A phenylalanine on a helix of the target, a PFL_4709 family integrating conjugative element protein from Pseudomonas, lies between acidic side chains and a largely nonpolar surface. A nanobody is modelled across this site. All structures and effects on binding described here are presumably reasonable computational guesses, and none has been measured.

Target sequence: MNIHPLLRLCSPAVLFACLSPCLAETWVITDSAHPVDVSADTRLIHLDRLDQLEVALFENLPPDPAQALAAFGEIMSAEVSANISRAHQDIVDAWSLGISRIPAVVVDRQYVVYGDPNLERALDRIGRFRSAAR

Starting nanobody, numbered sequentially along the chain: QVQLVESGGGLVQPGGSLRLSCAASGFISSIRVTGWYRQAPGKQRELVARFYSSGSTKYADSVKGRFTISGDNAKNTVYLQMNSLKPEDTAVYYCNAYSLDFGPGPKLSVYWGQGTQVTVSS

Computed backbone of the complex, before any changes:
């Protein structure tokens, strides 16, 4: 339950909550075989992305160990390094939530719908569950 | 400190089969790619097959359809099934592995075995 700085537009007028939406944090956890169309506001996690990046990294490494380490260093630009680190963090984050199936739609790191490739329907189901549980 | 150890090489007649095994002497927790290379006398070491942690594989054109790489992630073991062997397959076969240590700036570690001789001759 965290208030994010980007949502400062939500903060000053609780009495005017209808004018200051605090956006739910939405993650979609899936892979290339289970496509889900998402909005720009959704964190899309492809669990196979790290594997795809690694194929590209290893395809052209020379067999000699010193040459392989040198070639790896040349490939490892700031952008490539960030992409790999992000892809690995995505797997860690999914594991930390106990995600057991895909596709998974997760709201506020707390509510999950499995097996629904339609994001809007999954969000509606979570919203109904949250309202009923109050 | 961790070393790879190959086994299963030997002398075989053309058309025969061999199964190579490669095991780590200890645990490597972040292996991303394993593979087999070979080096014939007077030639450069060449890739034979790769096995990615995803289960994806890659083969040299000269062995496609004859060789199969597989892995057992639980035992850090990789295998090469070699069928329909030809004299051209005669070489020392080397197992290798690449691991990544994830963190700020991913770090590569490279592991090689000592090699096992495969000889295809009548």
């Amino acid at each position: 339950m965290n208030i994010h700085p980007l949502l400062r537009l939500c903060s000053p007028a609780v009495l005017f909550a209808c004018l200051s939406p605090c956006l739910a944090e939405t993650w979609v956890i899936t892979d290339s075989a289970h496509p889900v169309d998402v909005s720009a506001d959704t964190r899309l996690i492809h669990l196979d992305r790290l594997d795809q990046l690694e194929v590209a990294l290893f395809e052209n490494l020379p067999p000699d160990p010193a040459q392989a380490l040198a070639a790896f260093g040349e490939i490892m630009s700031a952008e490539v390094s960030a992409n790999i680190s992000r892809a690995h963090q995505d797997i860690v984050d999914a594991w930390s939530l106990g995600i057991s199936r895909i596709p998974a739609v997760v709201v506020d790191r707390q509510y999950v719908v499995y097996g629904d490739p339609n994001l809007e329907r999954a969000l509606d189901r979570i919203g109904r569950f949250r309202s009923a549980a109050r | 400190q961790v070393q790879l150890v190959e086994s299963g090489g030997g002398l075989v007649q053309p058309g025969g089969s061999l199964r190579l095994s490669c095991a780590a002497s200890g645990f490597i927790s972040s292996i991303r790619v394993t593979g087999w290379y070979r080096q014939a006398p007077g030639k450069q070491r060449e890739l034979v097959a790769r096995f990615y942690s995803s289960g994806s594989t890659k083969y040299a054109d000269s062995v496609k359809g004859r060789f199969t790489i597989s892995g057992d992630n639980a035992k850090n073991t990789v295998y090469l099934q070699m069928n329909s062997l030809k004299p051209e397959d005669t070489a020392v076969y080397y197992c290798n592995a690449y691991s990544l240590d994830f963190g700020p700036g991913p770090k590569l570690s490279v592991y090689w075995g000592q090699g096992t001789q495969v000889t295809v001759s009548s």

That phenylalanine, F58, meets the nanobody's R32 and V33 in CDR1 and Y98, L100 and L108 in CDR3. CDR2 faces target D51, V55 and E59, while framework residues rest against target P63 and P65. Every substitution is in the nanobody, and each variant is compared with its parent, the best design so far.

V33D/L108D replaces two side chains touching target F58, with L108 also reaching L69 and F72. The variant's predicted hold on the target is far looser than the parent's. No reliable pose emerges, probably because burying carboxylates against nonpolar residues is costly.

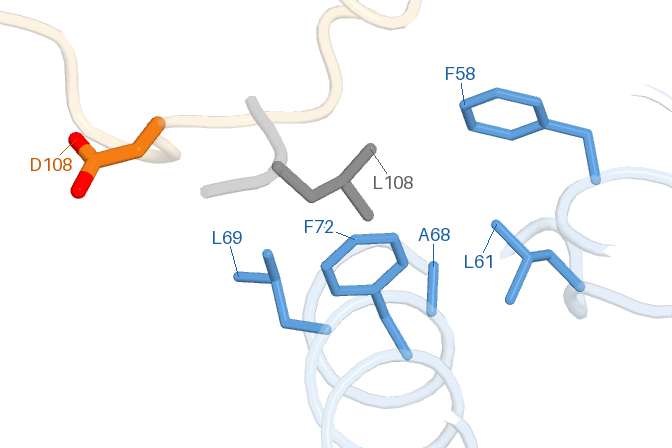
L108D, with the variant laid onto the parent's pose, shows the old side chain in gray, the new in orange, and target residues including F58, L69 and F72 in blue. These views use one predicted model apiece and draw its polar contacts as dashes; only those that persist from model to model count as bonds in the text.

R32Q/D101S/F102R alters R32, salt-bridged to target D51 and E54; D101, which has no stable partner; and F102 in CDR3, lying against target L50, I84 and H88. The computed change in binding is a large decrease. The nanobody cannot be placed with confidence, and losing either the salt bridges or the ring could be responsible.

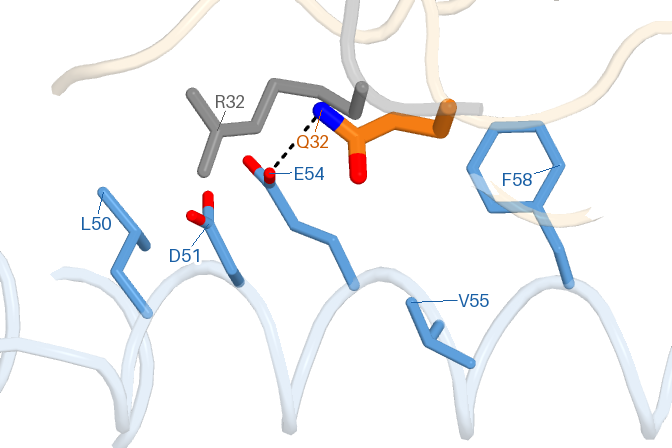
R32Q is shown with target D51, E54 and F58.

V33F/Y98F/P106L changes two neighbours of target F58 and a CDR3 proline that meets target M76, S81 and I84. We would expect weaker binding than the parent's. F33 and L106 keep their predecessors' partners, whereas F98 retains target L61 but trades F58 for A68, possibly reflecting a poorer fit around F58.

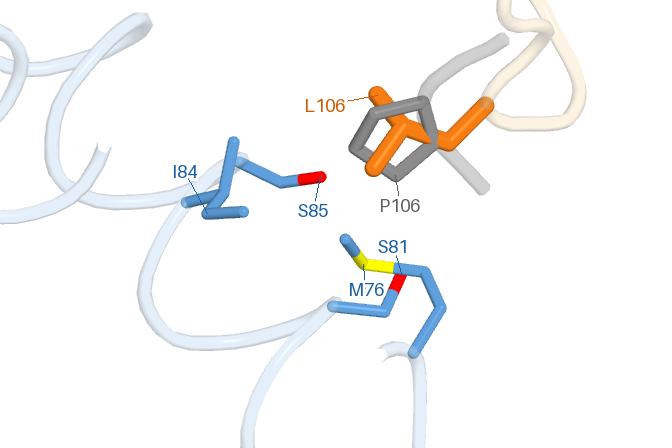
P106L is shown with target M76, S81 and I84.

R50Y/F102Q removes a CDR2 arginine hydrogen-bonded to the backbone of target F58 and E59, along with the ring against target L50, I84 and H88. The modelled hold is much looser. Without a dependable pose, lost hydrogen bonds and lost nonpolar packing are both plausible causes.

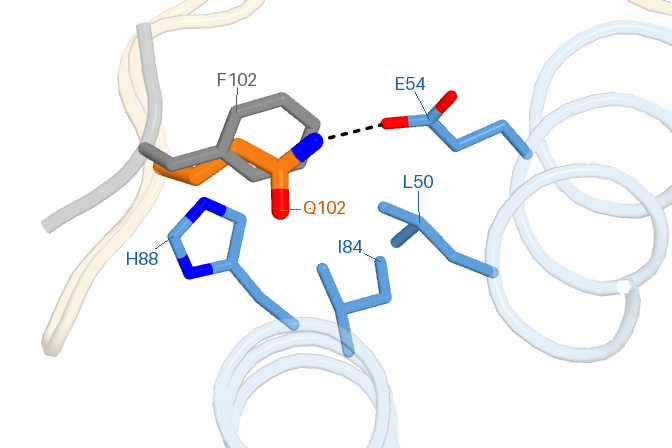
F102Q appears beside target L50, I84 and H88.

V33A/Y98E/L108V replaces three residues surrounding target F58. Predicted binding decreases sharply. The complex has no trustworthy geometry, but two smaller side chains and a new charge would presumably cover F58 poorly.

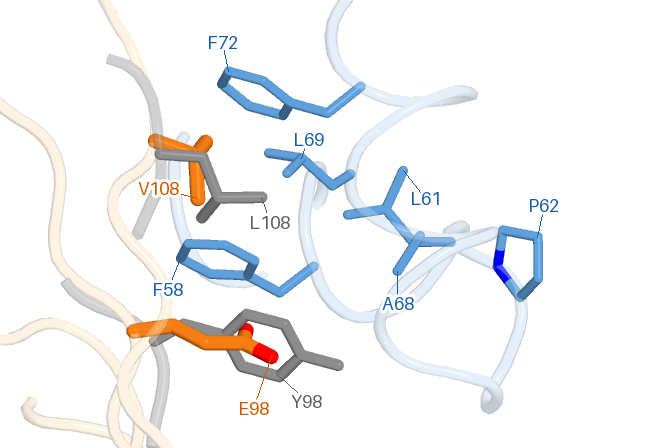
L108V and Y98E appear with target F58, L61, L69 and F72.

Y52F/P106I changes a CDR2 tyrosine resting on target V55 and the proline against target M76, S81 and I84. We would expect stronger binding, and this variant becomes the parent. F52 reaches target F58 as well as V55, and I106 keeps the proline's partners. Either may improve nonpolar packing.

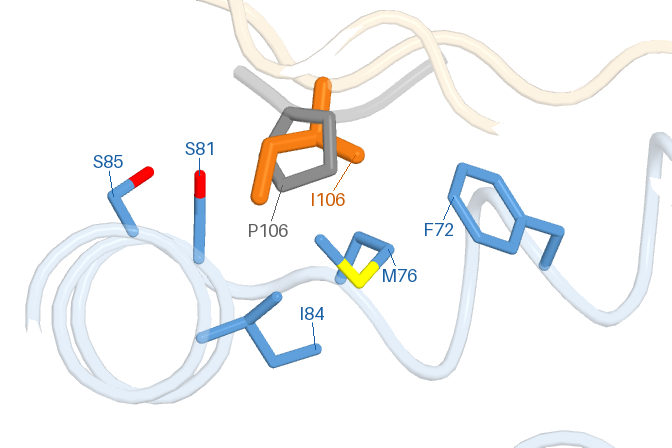
P106I is drawn with target M76, S81 and I84.

R32G/S56R/K107A alters R32, now against target E54 and F58; S56 in CDR2, hydrogen-bonded to target D51; and K107 in CDR3, grazing target F72. The predicted hold is looser than the new parent's. G32 and A107 make only marginal contact, and R56 meets target V55. The likely cost is polar, since the salt bridge to E54 disappears, as do the hydrogen bonds from nanobody S54 and S56 to D51.

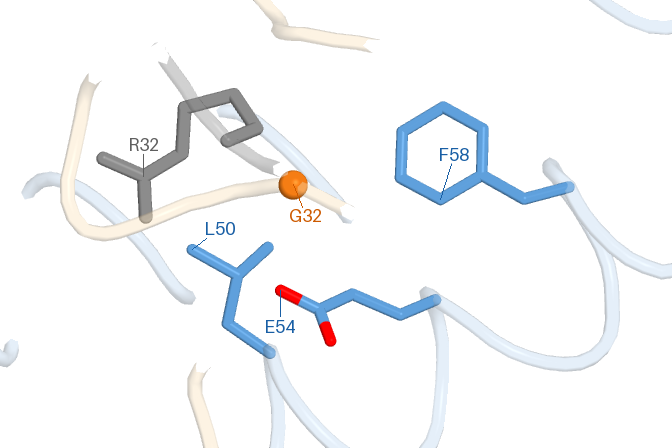
R32G is drawn with target L50, E54 and F58.

S56G/F102E removes the serine bonded to target D51 and the ring on target L50, I84 and H88. Computed binding falls steeply. G56 has no lasting contact and E102 only brushes H88, suggesting that a carboxylate is ill suited to this mostly nonpolar patch near target E54.

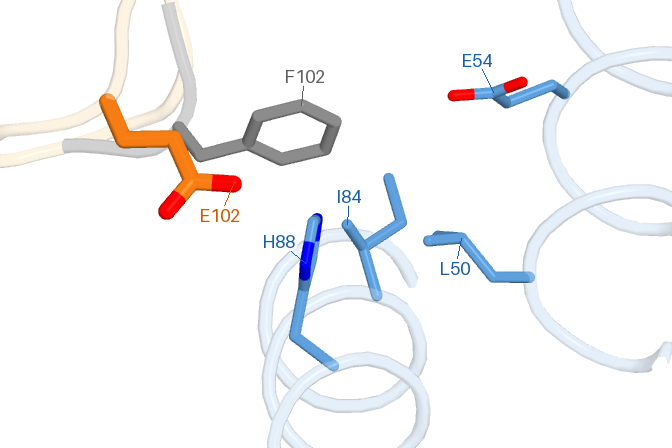
F102E is shown with target L50, E54, I84 and H88.

F102Y/G105P changes the same ring and a CDR3 glycine with no regular target partner. Binding is expected to be stronger, and both substitutions are carried forward. Y102 preserves the ring's packing and adds a hydrogen bond to target E54, which nanobody L100 now touches too, although framework W112 loses its bond to the target P63 backbone. The hydroxyl may help, or P105, still without a partner, may stiffen the loop.

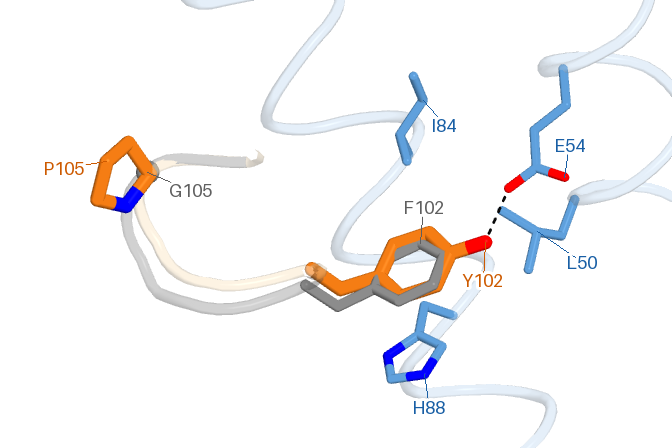
F102Y and G105P are shown with target L50, E54, I84 and H88.

R32Y/F52R replaces the arginine paired with target D51 and E54 and the ring on target V55 and F58. The modelled hold loosens. Y32 takes up V55 and F58, while R52 scarcely reaches target E59. The relocated positive charge apparently fails to make up for the lost salt bridges.

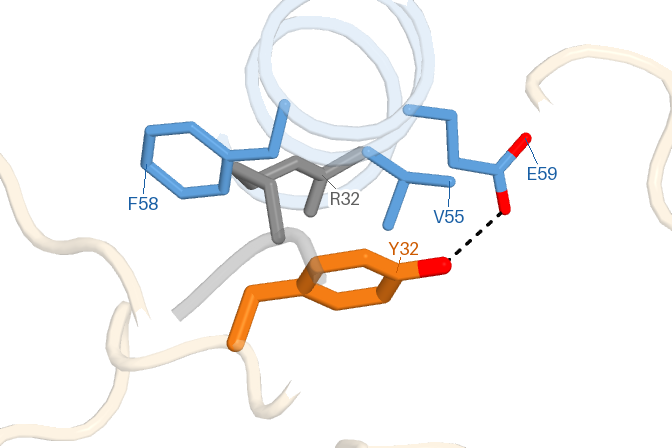
R32Y, with the parent laid onto the new pose, appears beside target V55, F58 and E59.

R50E/N96M/Y102S changes the arginine bonded to the target F58 backbone, a CDR3 asparagine skimming target P65, and the tyrosine on target L50, E54, I84 and H88. The prediction is a large decrease in binding. M96 settles against P65, but neither E50 nor S102 keeps a stable contact, losses that probably outweigh the gain.

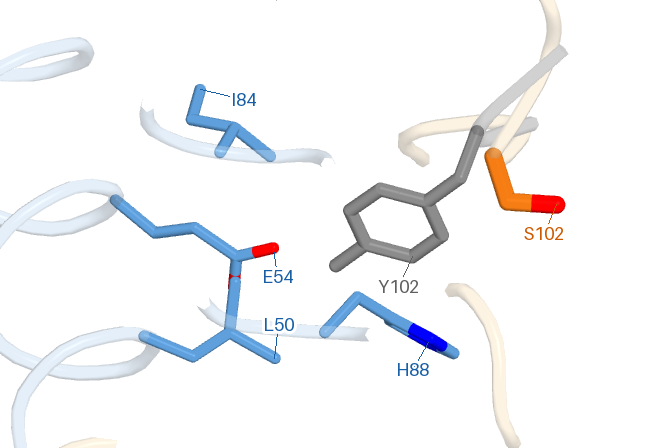
Y102S appears with target L50, E54, I84 and H88.

V33S/K107N/L108T alters the valine on target F58, the lysine grazing F72, and the leucine spanning F58, L69 and F72. We would expect much weaker binding. S33 still meets F58, but N107 is disengaged, T108 retains only F72, and nanobody F52 loses F58. A salt bridge gained between nanobody K58 and target E59 seems unable to offset the thinner packing.

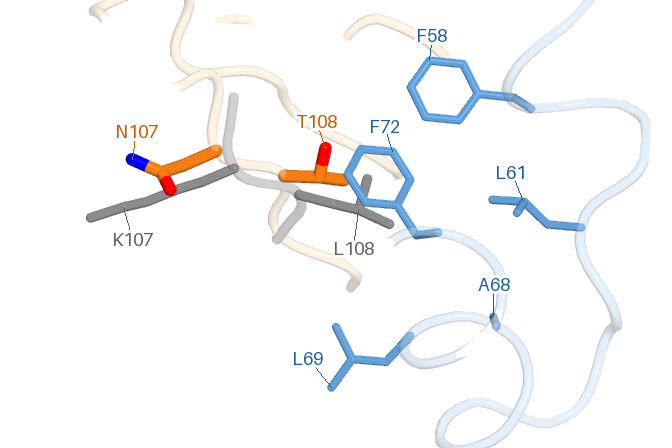
L108T and K107N are drawn with target F58, L69 and F72.

V33L/S54H/K58R changes that valine again, plus two CDR2 residues: a serine against target D51 and a lysine currently unpaired. The predicted hold is firmer, making this the parent. L33 and H54 keep the same partners with larger side chains, and R58 forms a salt bridge with target E59. Fuller packing, the ion pair or both may contribute.

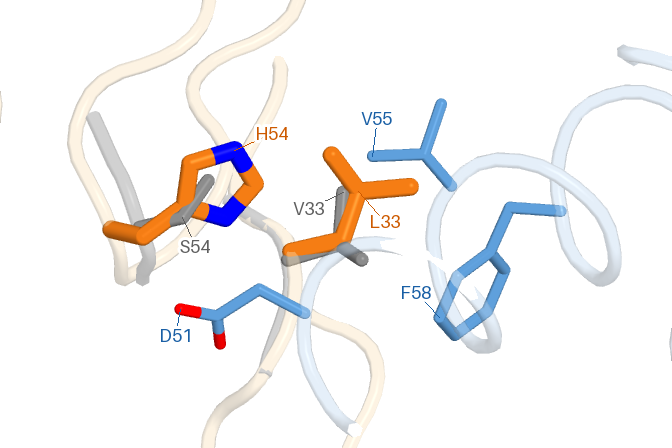
S54H and V33L are drawn with target D51, V55 and F58.

H54Y/L100Y replaces the histidine on target D51 and the leucine against target E54 and F72. Computed binding decreases greatly. Y54 extends to target L50 and I91, while Y100 hydrogen-bonds to E54 and exchanges F72 for F58. Nanobody R32 loses its bridge to D51, so the bulkier residues may add contacts at the expense of better ones.

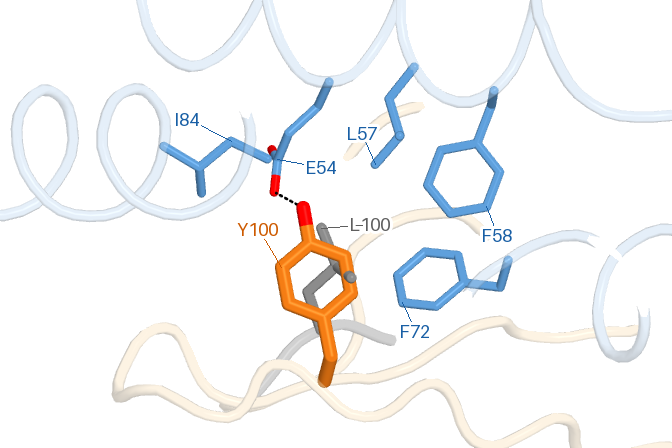
L100Y is shown with target E54, F58 and F72.

L33F/F52R/L108Y changes three nonpolar residues that all touch target F58. We would expect far weaker binding. The pose shifts: F33 spreads over more of the target, Y108 leaves F58 and extends to target G73 and M76, and R52 pairs with target D51 and E54 as nanobody R32 loses D51. The larger rings may push the nanobody out of its earlier fit.

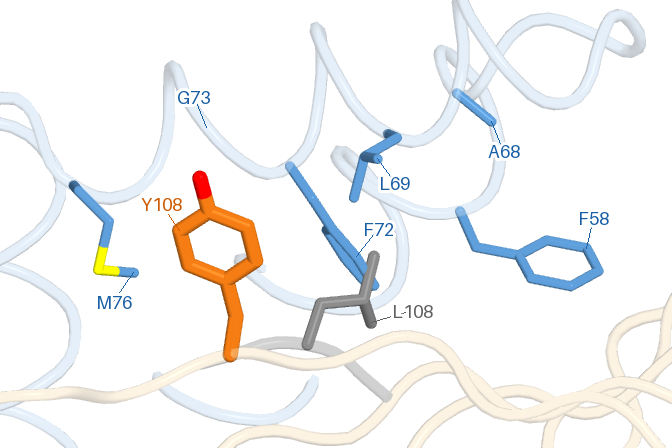
L108Y is shown with target F58, L69, F72 and M76.

L33I/R58L/L108V alters two leucines on target F58 and the arginine paired with target E59. The modelled hold is far looser. I33 keeps F58, but V108 falls short of it, L58 has no steady partner, and nanobody L100 loses target F72. Reduced reach and the missing salt bridge are both likely costs.

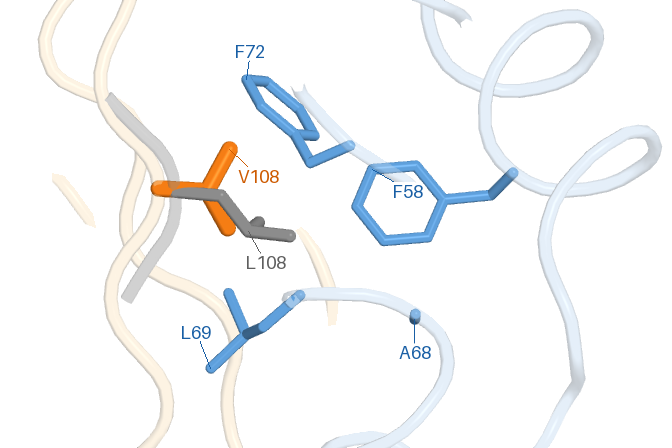
L108V appears beside target F58, L69 and F72.

I106V/V110F changes the CDR3 residues lying on target M76, S81 and I84 and on target P65 and L69, respectively. Predicted binding drops sharply. Both keep their partners, and the V106 backbone gains a hydrogen bond to S81, so local contacts do not explain the result. The cause may lie elsewhere, as the nanobody-to-target pairs R32–D51, R58–E59 and Y98–F58 are lost.

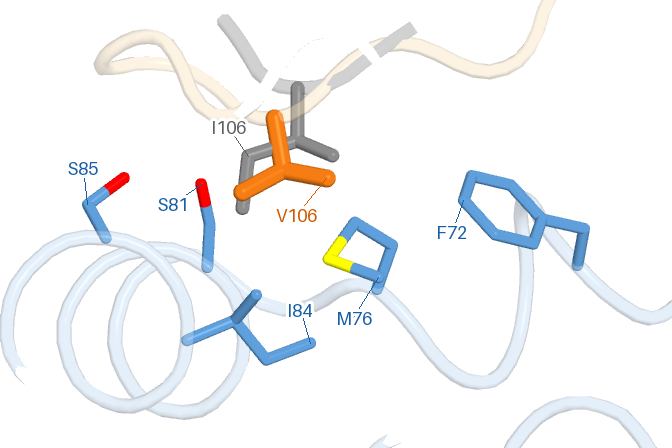
I106V appears beside target M76, S81 and I84.

The best design overall is V33L/Y52F/S54H/K58R/F102Y/G105P/P106I. Its interface is modelled with confidence, and it is predicted to bind far better than the starting nanobody.

Final sequence: QVQLVESGGGLVQPGGSLRLSCAASGFISSIRLTGWYRQAPGKQRELVARFFSHGSTRYADSVKGRFTISGDNAKNTVYLQMNSLKPEDTAVYYCNAYSLDYGPPIKLSVYWGQGTQVTVSS

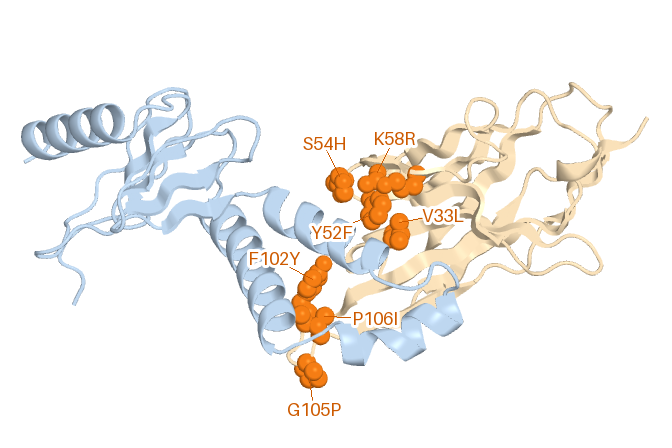
The final complex shows the target in pale blue and the nanobody in pale orange, with side chains that differ from the start as orange spheres.

Because the substitutions always come in groups, preferences at single positions remain inferences. The predictions favor a close nonpolar fit around target F58, supplied by nanobody L33, F52, Y98 and L108 and extended over the neighbouring surface by L100, I106 and V110. They favor an aromatic ring at nanobody position 102 against target L50, I84 and H88, where tyrosine can also bond to E54. The target's acidic residues appear well served by arginines, R32 for D51 and E54 and R58 for E59.

The predictions disfavor variants that remove R32, give up the ring at 102, or replace L108 with a shorter, polar, charged or bulkier side chain. Added rings at 33, 100 or 110 likewise occur only in variants computed to bind more weakly. What they favor is nonpolar side chains sized to the surface, with the flanking salt bridges intact.